The target is the bacterial phthiocerol/phenolphthiocerol synthesis polyketide synthase type I PpsA.

Target sequence: MSDPHAEPHTVDSLREWLTNCVASHLERSADTIDTSVRLSDYGLDSLYVLSVAGELEDHLDISLDPTLLWDNPTIDALSEALAQELAQYA

Starting minibinder: SPEAERELRRRRAIAFIAALEERIPELERIIGRAAGDGDERLLAAATNEHRINRRYHPKFRAYLRRLQ

Predicted complex (target, then binder):
């Protein structure tokens, strides 16, 4: 059971985490990242996207389907899919 | 079509596995050089990428087997 005083992982908190991750990699401010743009359109290669998935597994302490990022190619889509996935662990 | 989608995913998995098999030994070389040079930032980044790539390599091999 999650800590009853900890905030749950929400679409918004996941979006913020992913935005910060991508912004850090691109060495630019998080507020310049458009969460509706495909990650490939930022020039992020498939191995970087995989590294994001691995860091996400560590952050959330879960195991992810390795193709999740193929089905959810934007930060918006991924944060929504992850929030739904995490709701199943409650 | 479902067959076309499965073939696309199979080709993506094959390409990812090939990329991982190429990147992992490259990272091992980077780690060795960074450690020898005392480049702590590069050492940490390469080690983290190596750990993640090693975690995902067998997952994609298992995924590819499910597509056959």
């Amino acid at each position: 059971m999650s800590d009853p005083h900890a905030e749950p992982h929400t679409v918004d908190s996941l979006r913020e985490w992913l935005t910060n991750c991508v912004a850090s990699h691109l060495e630019r401010s998080a507020d310049t990242i458009d969460t509706s743009v495909r990650l490939s359109d930022y020039g992020l290669d498939s191995l970087y996207v995989l590294s994001v998935a691995g860091e996400l597994e560590d952050h959330l302490d879960i195991s992810l389907d390795p193709t999740l990022l193929w089905d959810n190619p934007t930060i918006d889509a991924l944060s929504e899919a992850l929030a739904q996935e995490l709701a199943q662990y409650a | 079509s479902p067959e076309a989608e499965r073939e696309l995913r199979r080709r993506r998995a094959i390409a990812f596995i090939a990329a991982l098999e190429e990147r992992i030994p490259e990272l091992e070389r980077i780690i060795g050089r960074a450690a020898g040079d005392g480049d702590e930032r590069l050492l940490a980044a390469a080690t983290n990428e190596h750990r993640i790539n090693r975690r995902y390599h067998p997952k994609f091999r298992a995924y590819l087997r499910r597509l056959q």

All structures and effects on binding described here come from computation, not experiment.

## Variant 1

Variant N48T+R55K on the binder; predicted affinity decreases relative to the starting design, which remains the working design. On the binder's second helix, N48 originally hydrogen-bonds to target E55, while R55 forms salt bridges with target E57 and D58 and a hydrogen bond to the G54 backbone. The variant cannot be placed reliably. Lysine keeps the charge but may not reproduce arginine's spread of bonds, although neither substitution is isolated here.

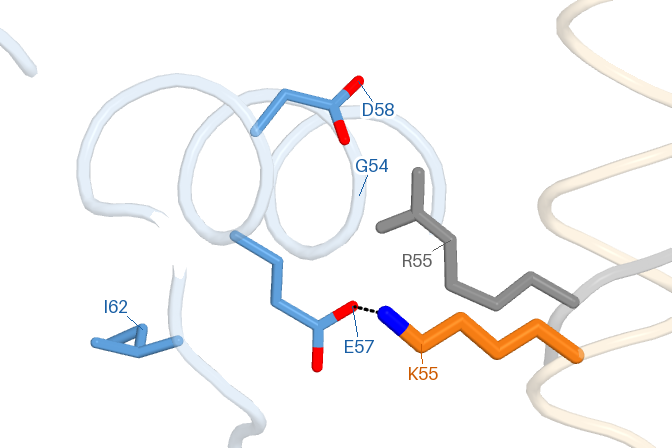
Binder R55K near target G54, E57 and D58, with the old side chain gray, the new one orange and target residues blue. Only one of the repeated predictions is pictured each time, with dashes for its possible hydrogen bonds; the text goes by what most predictions agree on, which may be fewer bonds.

## Variant 2

What is modeled in this case is Y56V, and it appears to impair binding severely. Binder Y56, on helix 2, lies against target L50, A53, G54, E57 and P66 and hydrogen-bonds to E57. No dependable arrangement emerges with valine, which is probably too short to cover the surface under the ring.

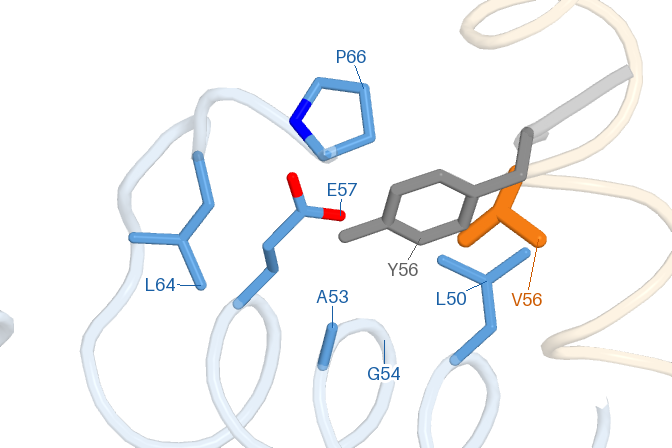
Binder Y56V with target L50, A53, G54, E57 and P66.

## Variant 3

Predicted binding of the target after N53L remains comparable. Binder N53, on helix 2, only grazes target L50 and S51, and leucine merely extends that faint contact to L47. The added hydrophobic surface seems to find little to bury against, and asparagine stays.

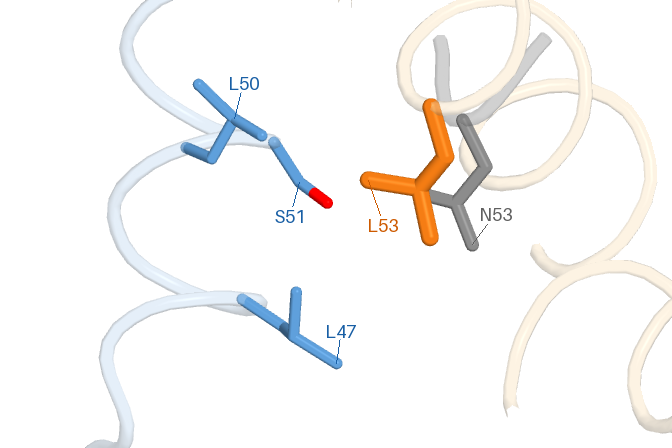
Binder N53L beside target L47, L50 and S51.

## Variant 4

Variant E49V on the binder; computed affinity roughly matches that of the working design. Glutamate and valine both just brush target S51 from helix 2, suggesting a peripheral site where the charge matters little. The substitution is not kept.

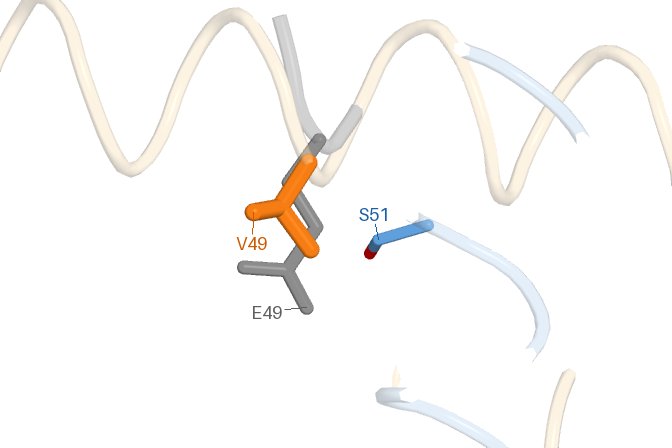
Binder E49V near target S51.

## Variant 5

Modeled here is R55L, and it appears to weaken binding. Leucine can supply neither arginine's salt bridges to target E57 and D58 nor its hydrogen bond to the G54 backbone. The variant's placement is uncertain, but the result suggests that this acidic patch favors a positive, hydrogen-bonding partner.

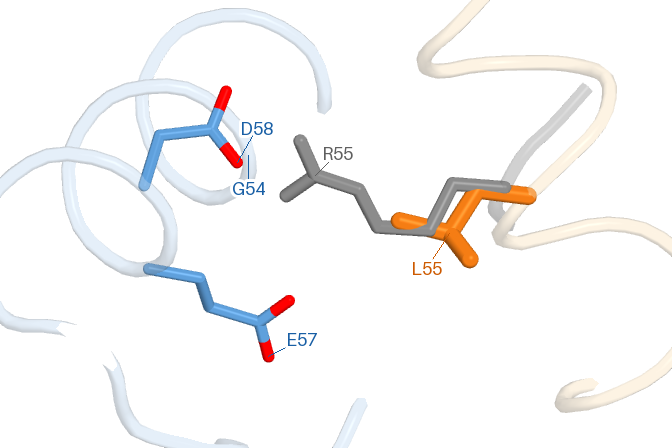
Binder R55L facing target G54, E57 and D58.

## Variant 6

Predicted binding after R51T+Y56D deteriorates sharply. The pair removes binder R51's salt bridge to target D58 and the ring lying between target L50 and P66. Aspartate would also bring negative charge close to target E57. That is a plausible penalty, but there is no trustworthy complex to inspect, and the effects cannot be separated.

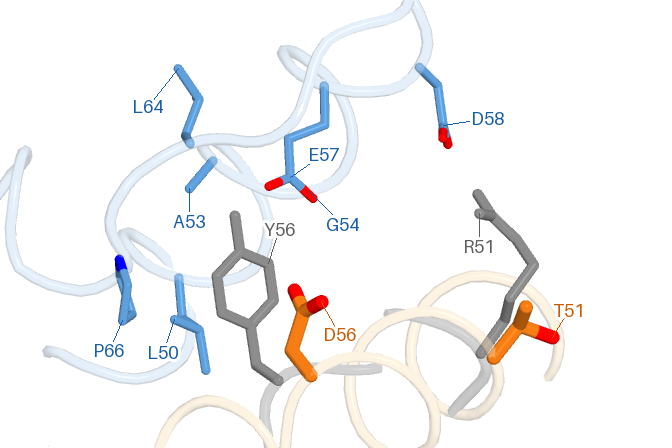
Binder R51T+Y56D overlaid on the earlier design's pose, with target L50, E57, D58 and P66.

## Variant 7

Variant N48R on the binder; predicted affinity is about level with the working design. The hydrogen bond to target E55 gives way to a glancing contact, and binder Y56 loses its packing against target G54. The bond therefore looks dispensable, and a nearby opposite charge does not guarantee a salt bridge. Binder N48 stays.

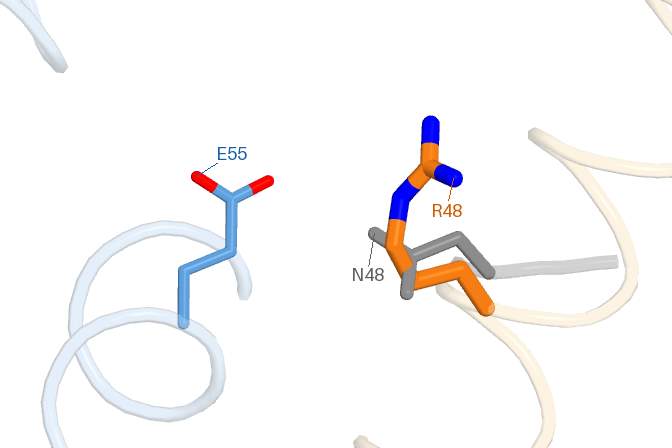
Binder N48R near target E55.

## Variant 8

The modeled change is R55V+Y63R, and it appears to impair binding greatly. In the working design, binder R55 pairs with target E57 and D58, while binder Y63, further along helix 2, rests against target T67 and W70. The new contacts cannot be assigned reliably. Giving up charge pairing and an aromatic ring together may loosen both parts of the interface.

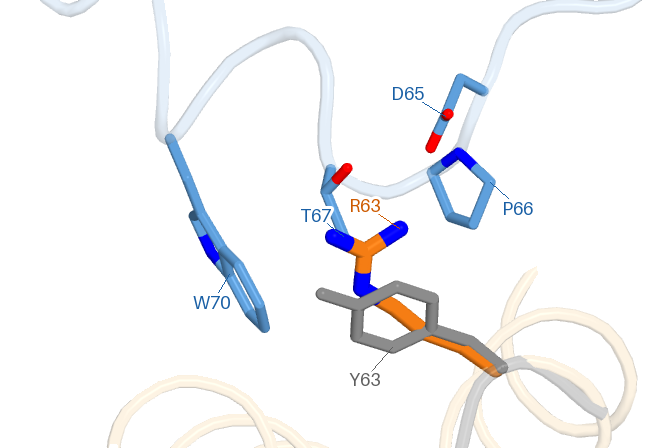
Binder Y63R, with the variant overlaid on the earlier design's pose, near target D65, P66, T67 and W70.

## Variant 9

Predicted binding of the target after Y56F improves. Phenylalanine keeps the packing against target L50, A53, G54, E57 and P66 but drops the hydrogen bond to E57. Elsewhere, binder K59 gains a hydrogen bond to the target L64 backbone, and binder A19 loses contact with target L47. The ring seems to be what matters, and the hydroxyl may not repay the cost of shedding its water. This becomes the working design.

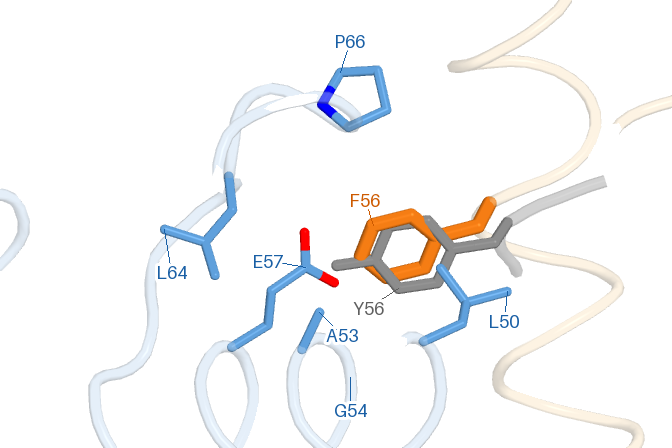
Binder Y56F among target L50, A53, E57, L64 and P66.

## Variant 10

Variant R9S+K59H on the binder; predicted affinity falls far below that of the working design. On helix 1, binder R9 forms a salt bridge with target D71, whereas serine makes no lasting contact. On helix 2, histidine keeps K59's packing against target P66 but loses the E57 salt bridge and the hydrogen bonds to S63 and the L64 backbone. Binder R55 also loses its bonds to target G54 and D58. The loss of these polar links probably explains the drop, though each substitution's share is unknown.

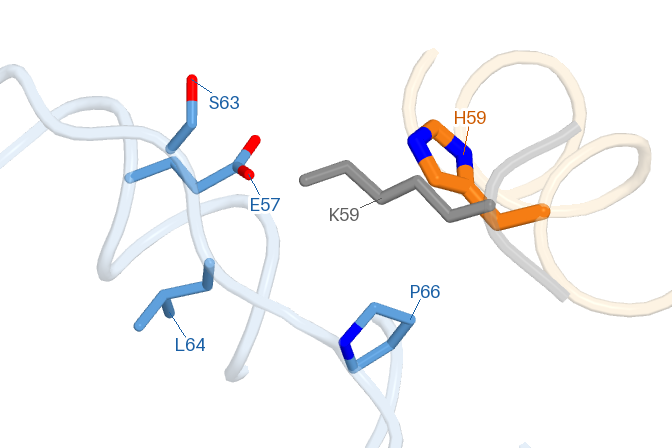
Binder K59H with target E57, S63, L64 and P66.

## Variant 11

What is modeled in this case is A13T+F56W, and it appears to leave binding essentially unaffected. Binder position 13, on helix 1, skims target W70 either way. Tryptophan at 56 reaches target L64 and L69 but gives up G54. Binder R9, A19 and Y63 gain packing against target W70, L47 and P66, respectively, while binder I52 loses target S51. Broader contact brings no evident benefit, and neither substitution is kept.

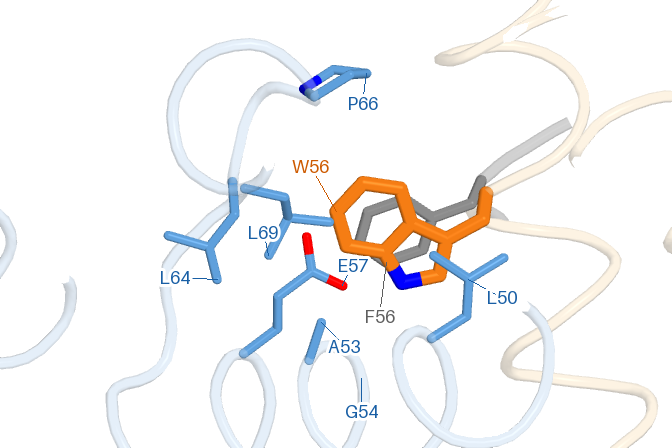
Binder F56W among target L50, G54, L64, P66 and L69.

## Variant 12

Computed binding after R12M+A19L improves. Both sit on binder helix 1. Methionine lies against target W70 as arginine did, while leucine reaches target L47, where alanine had no stable contact. An uncharged neighbor for the indole and a longer nonpolar side chain beside L47 could each help, so neither takes sole credit. Both enter the working design.

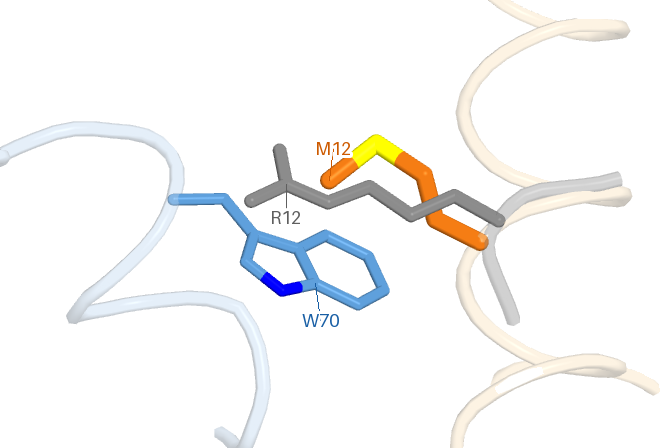
Binder R12M beside target W70.

## Variant 13

Variant A13T on the binder; predicted affinity stays close to that of the working design. Threonine settles against target W70, which alanine only skims. Binder F16 also gains contact with target L47, and binder I52 with target L50. These additions do not explain the flat result, and alanine is retained.

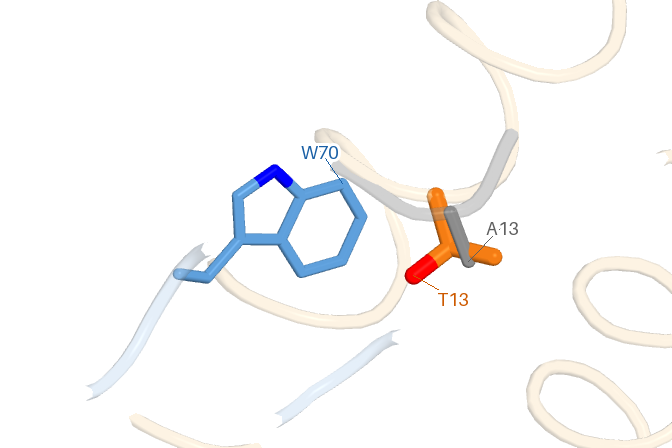
Binder A13T beside target W70.

## Variant 14

Modeled here is F16E, and it appears to enhance binding. On binder helix 1, phenylalanine lies against target S46 and W70; glutamate instead hydrogen-bonds to S46 and rests against L50. Binder R9 gains a hydrogen bond to target T67, and binder L20 takes over from L19 against target L47. Glutamate may suit this mixed surface by offering its carboxylate to serine and its methylene groups to leucine. F16E joins the working design.

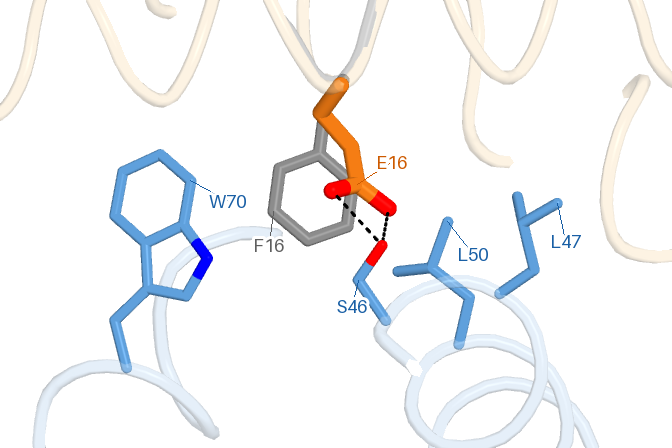
Binder F16E with target S46, L47, L50 and W70.

## Variant 15

Predicted binding after Y63L remains comparable. Leucine preserves tyrosine's packing against target T67 and W70. Binder R9 trades its hydrogen bond to target T67 for packing, and binder F56 loses contact with target P66. Nonpolar bulk seems sufficient at binder position 63, but with no clear gain, tyrosine stays.

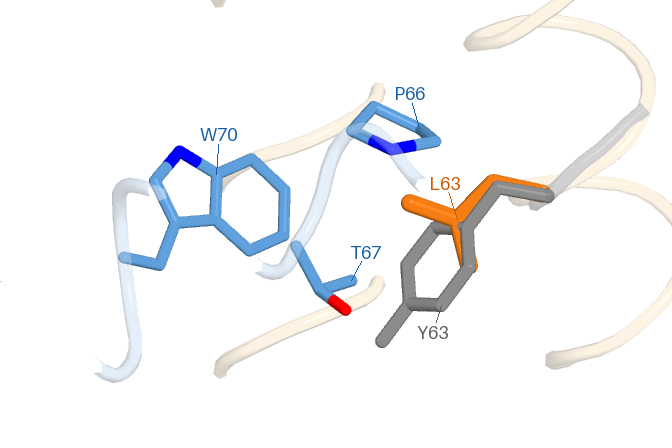
Binder Y63L near target P66, T67 and W70.

## Variant 16

Variant E5M+N53L on the binder; computed affinity approximately matches that of the working design. Binder position 5, early in helix 1, has no persistent target contact before or after. Leucine at 53 now lies against target L50, where asparagine makes no stable contact. It may add little because other binder residues already cover L50. The pair is set aside.

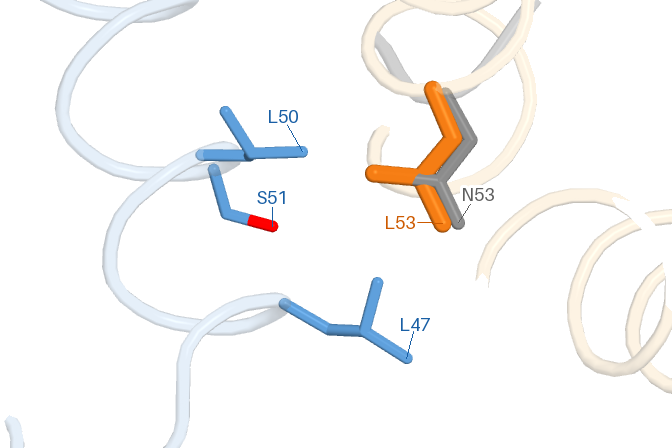
Binder N53L near target L47, L50 and S51.

## Variant 17

The modeled change is R61K, and it appears to leave binding about the same. Neither side chain engages the target consistently from this helix 2 position, which fits a neutral result for a swap that preserves charge. Arginine stays.

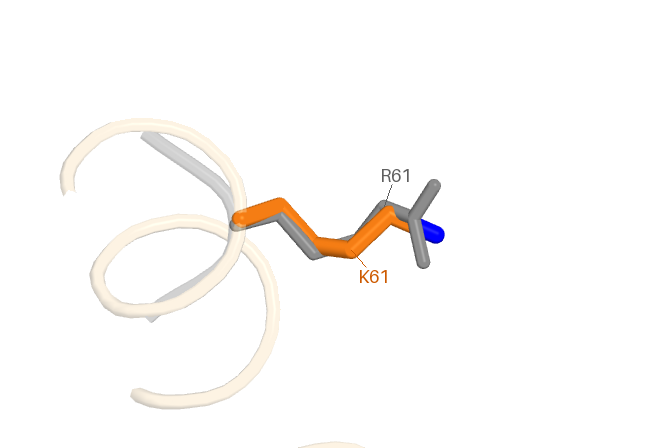
Binder R61K, with no target residue near enough to be drawn.

## Variant 18

Predicted binding after A13T, now alongside binder E16, remains comparable. Both alanine and threonine make only marginal contact with target W70. Binder R9 loses its hydrogen bond to target T67, and binder R9 and Y63 both lose packing against target W70. The outcome does not reflect these losses, and the substitution is not adopted.

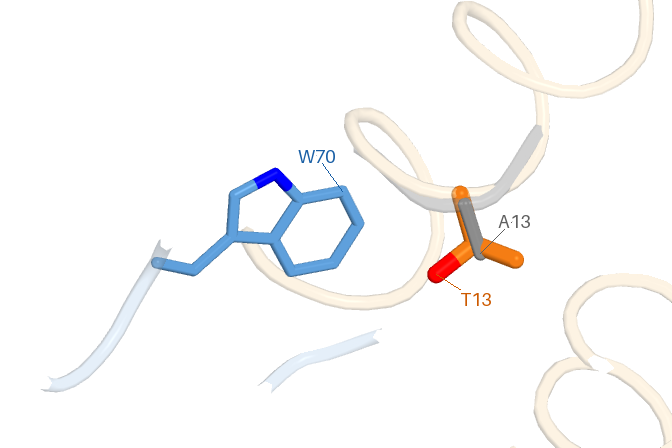
Binder A13T next to target W70.

## Final design

The best design carries R12M+F16E+A19L+Y56F. It is predicted to bind far better than the starting design, and its interface is modeled with confidence.

Final sequence: SPEAERELRRRMAIAEIALLEERIPELERIIGRAAGDGDERLLAAATNEHRINRRFHPKFRAYLRRLQ

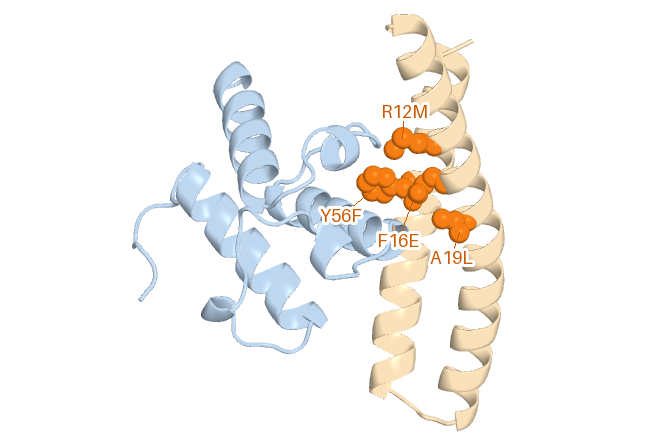
The whole final complex, with the target pale blue, the binder pale orange and side chains that differ from the start as orange spheres.

## What the target wants

The predictions favor an aromatic ring at binder position 56, against target L50, A53, E57 and P66. Phenylalanine does better than tyrosine, and tryptophan is comparable when paired with A13T. Valine there is strongly disfavored, as is aspartate together with R51T. Binder L20, I52 and F60 extend this nonpolar packing, although none is varied.

Around that core, the models favor long, positive side chains facing the target's acids: binder R55 with target E57 and D58, R51 with target D58, K59 with target E57 and R9 with target D71. Every variant that replaces one of these fares worse, even the one with lysine at 55, although only R55 is changed alone. Binder R66 also pairs with target D65 in the final model.

Near target W70 and L47, the predictions favor binder M12 and L19 as a pair, though L19's contact does not persist, and accept tyrosine or leucine at binder position 63. Beside target S46, they prefer a hydrogen-bonding glutamate to phenylalanine at binder position 16. The substitutions tried at binder positions 5, 13, 48, 49, 53 and 61 make little predicted difference. The changes to avoid are removing the central ring and stripping away the positive side chains around it.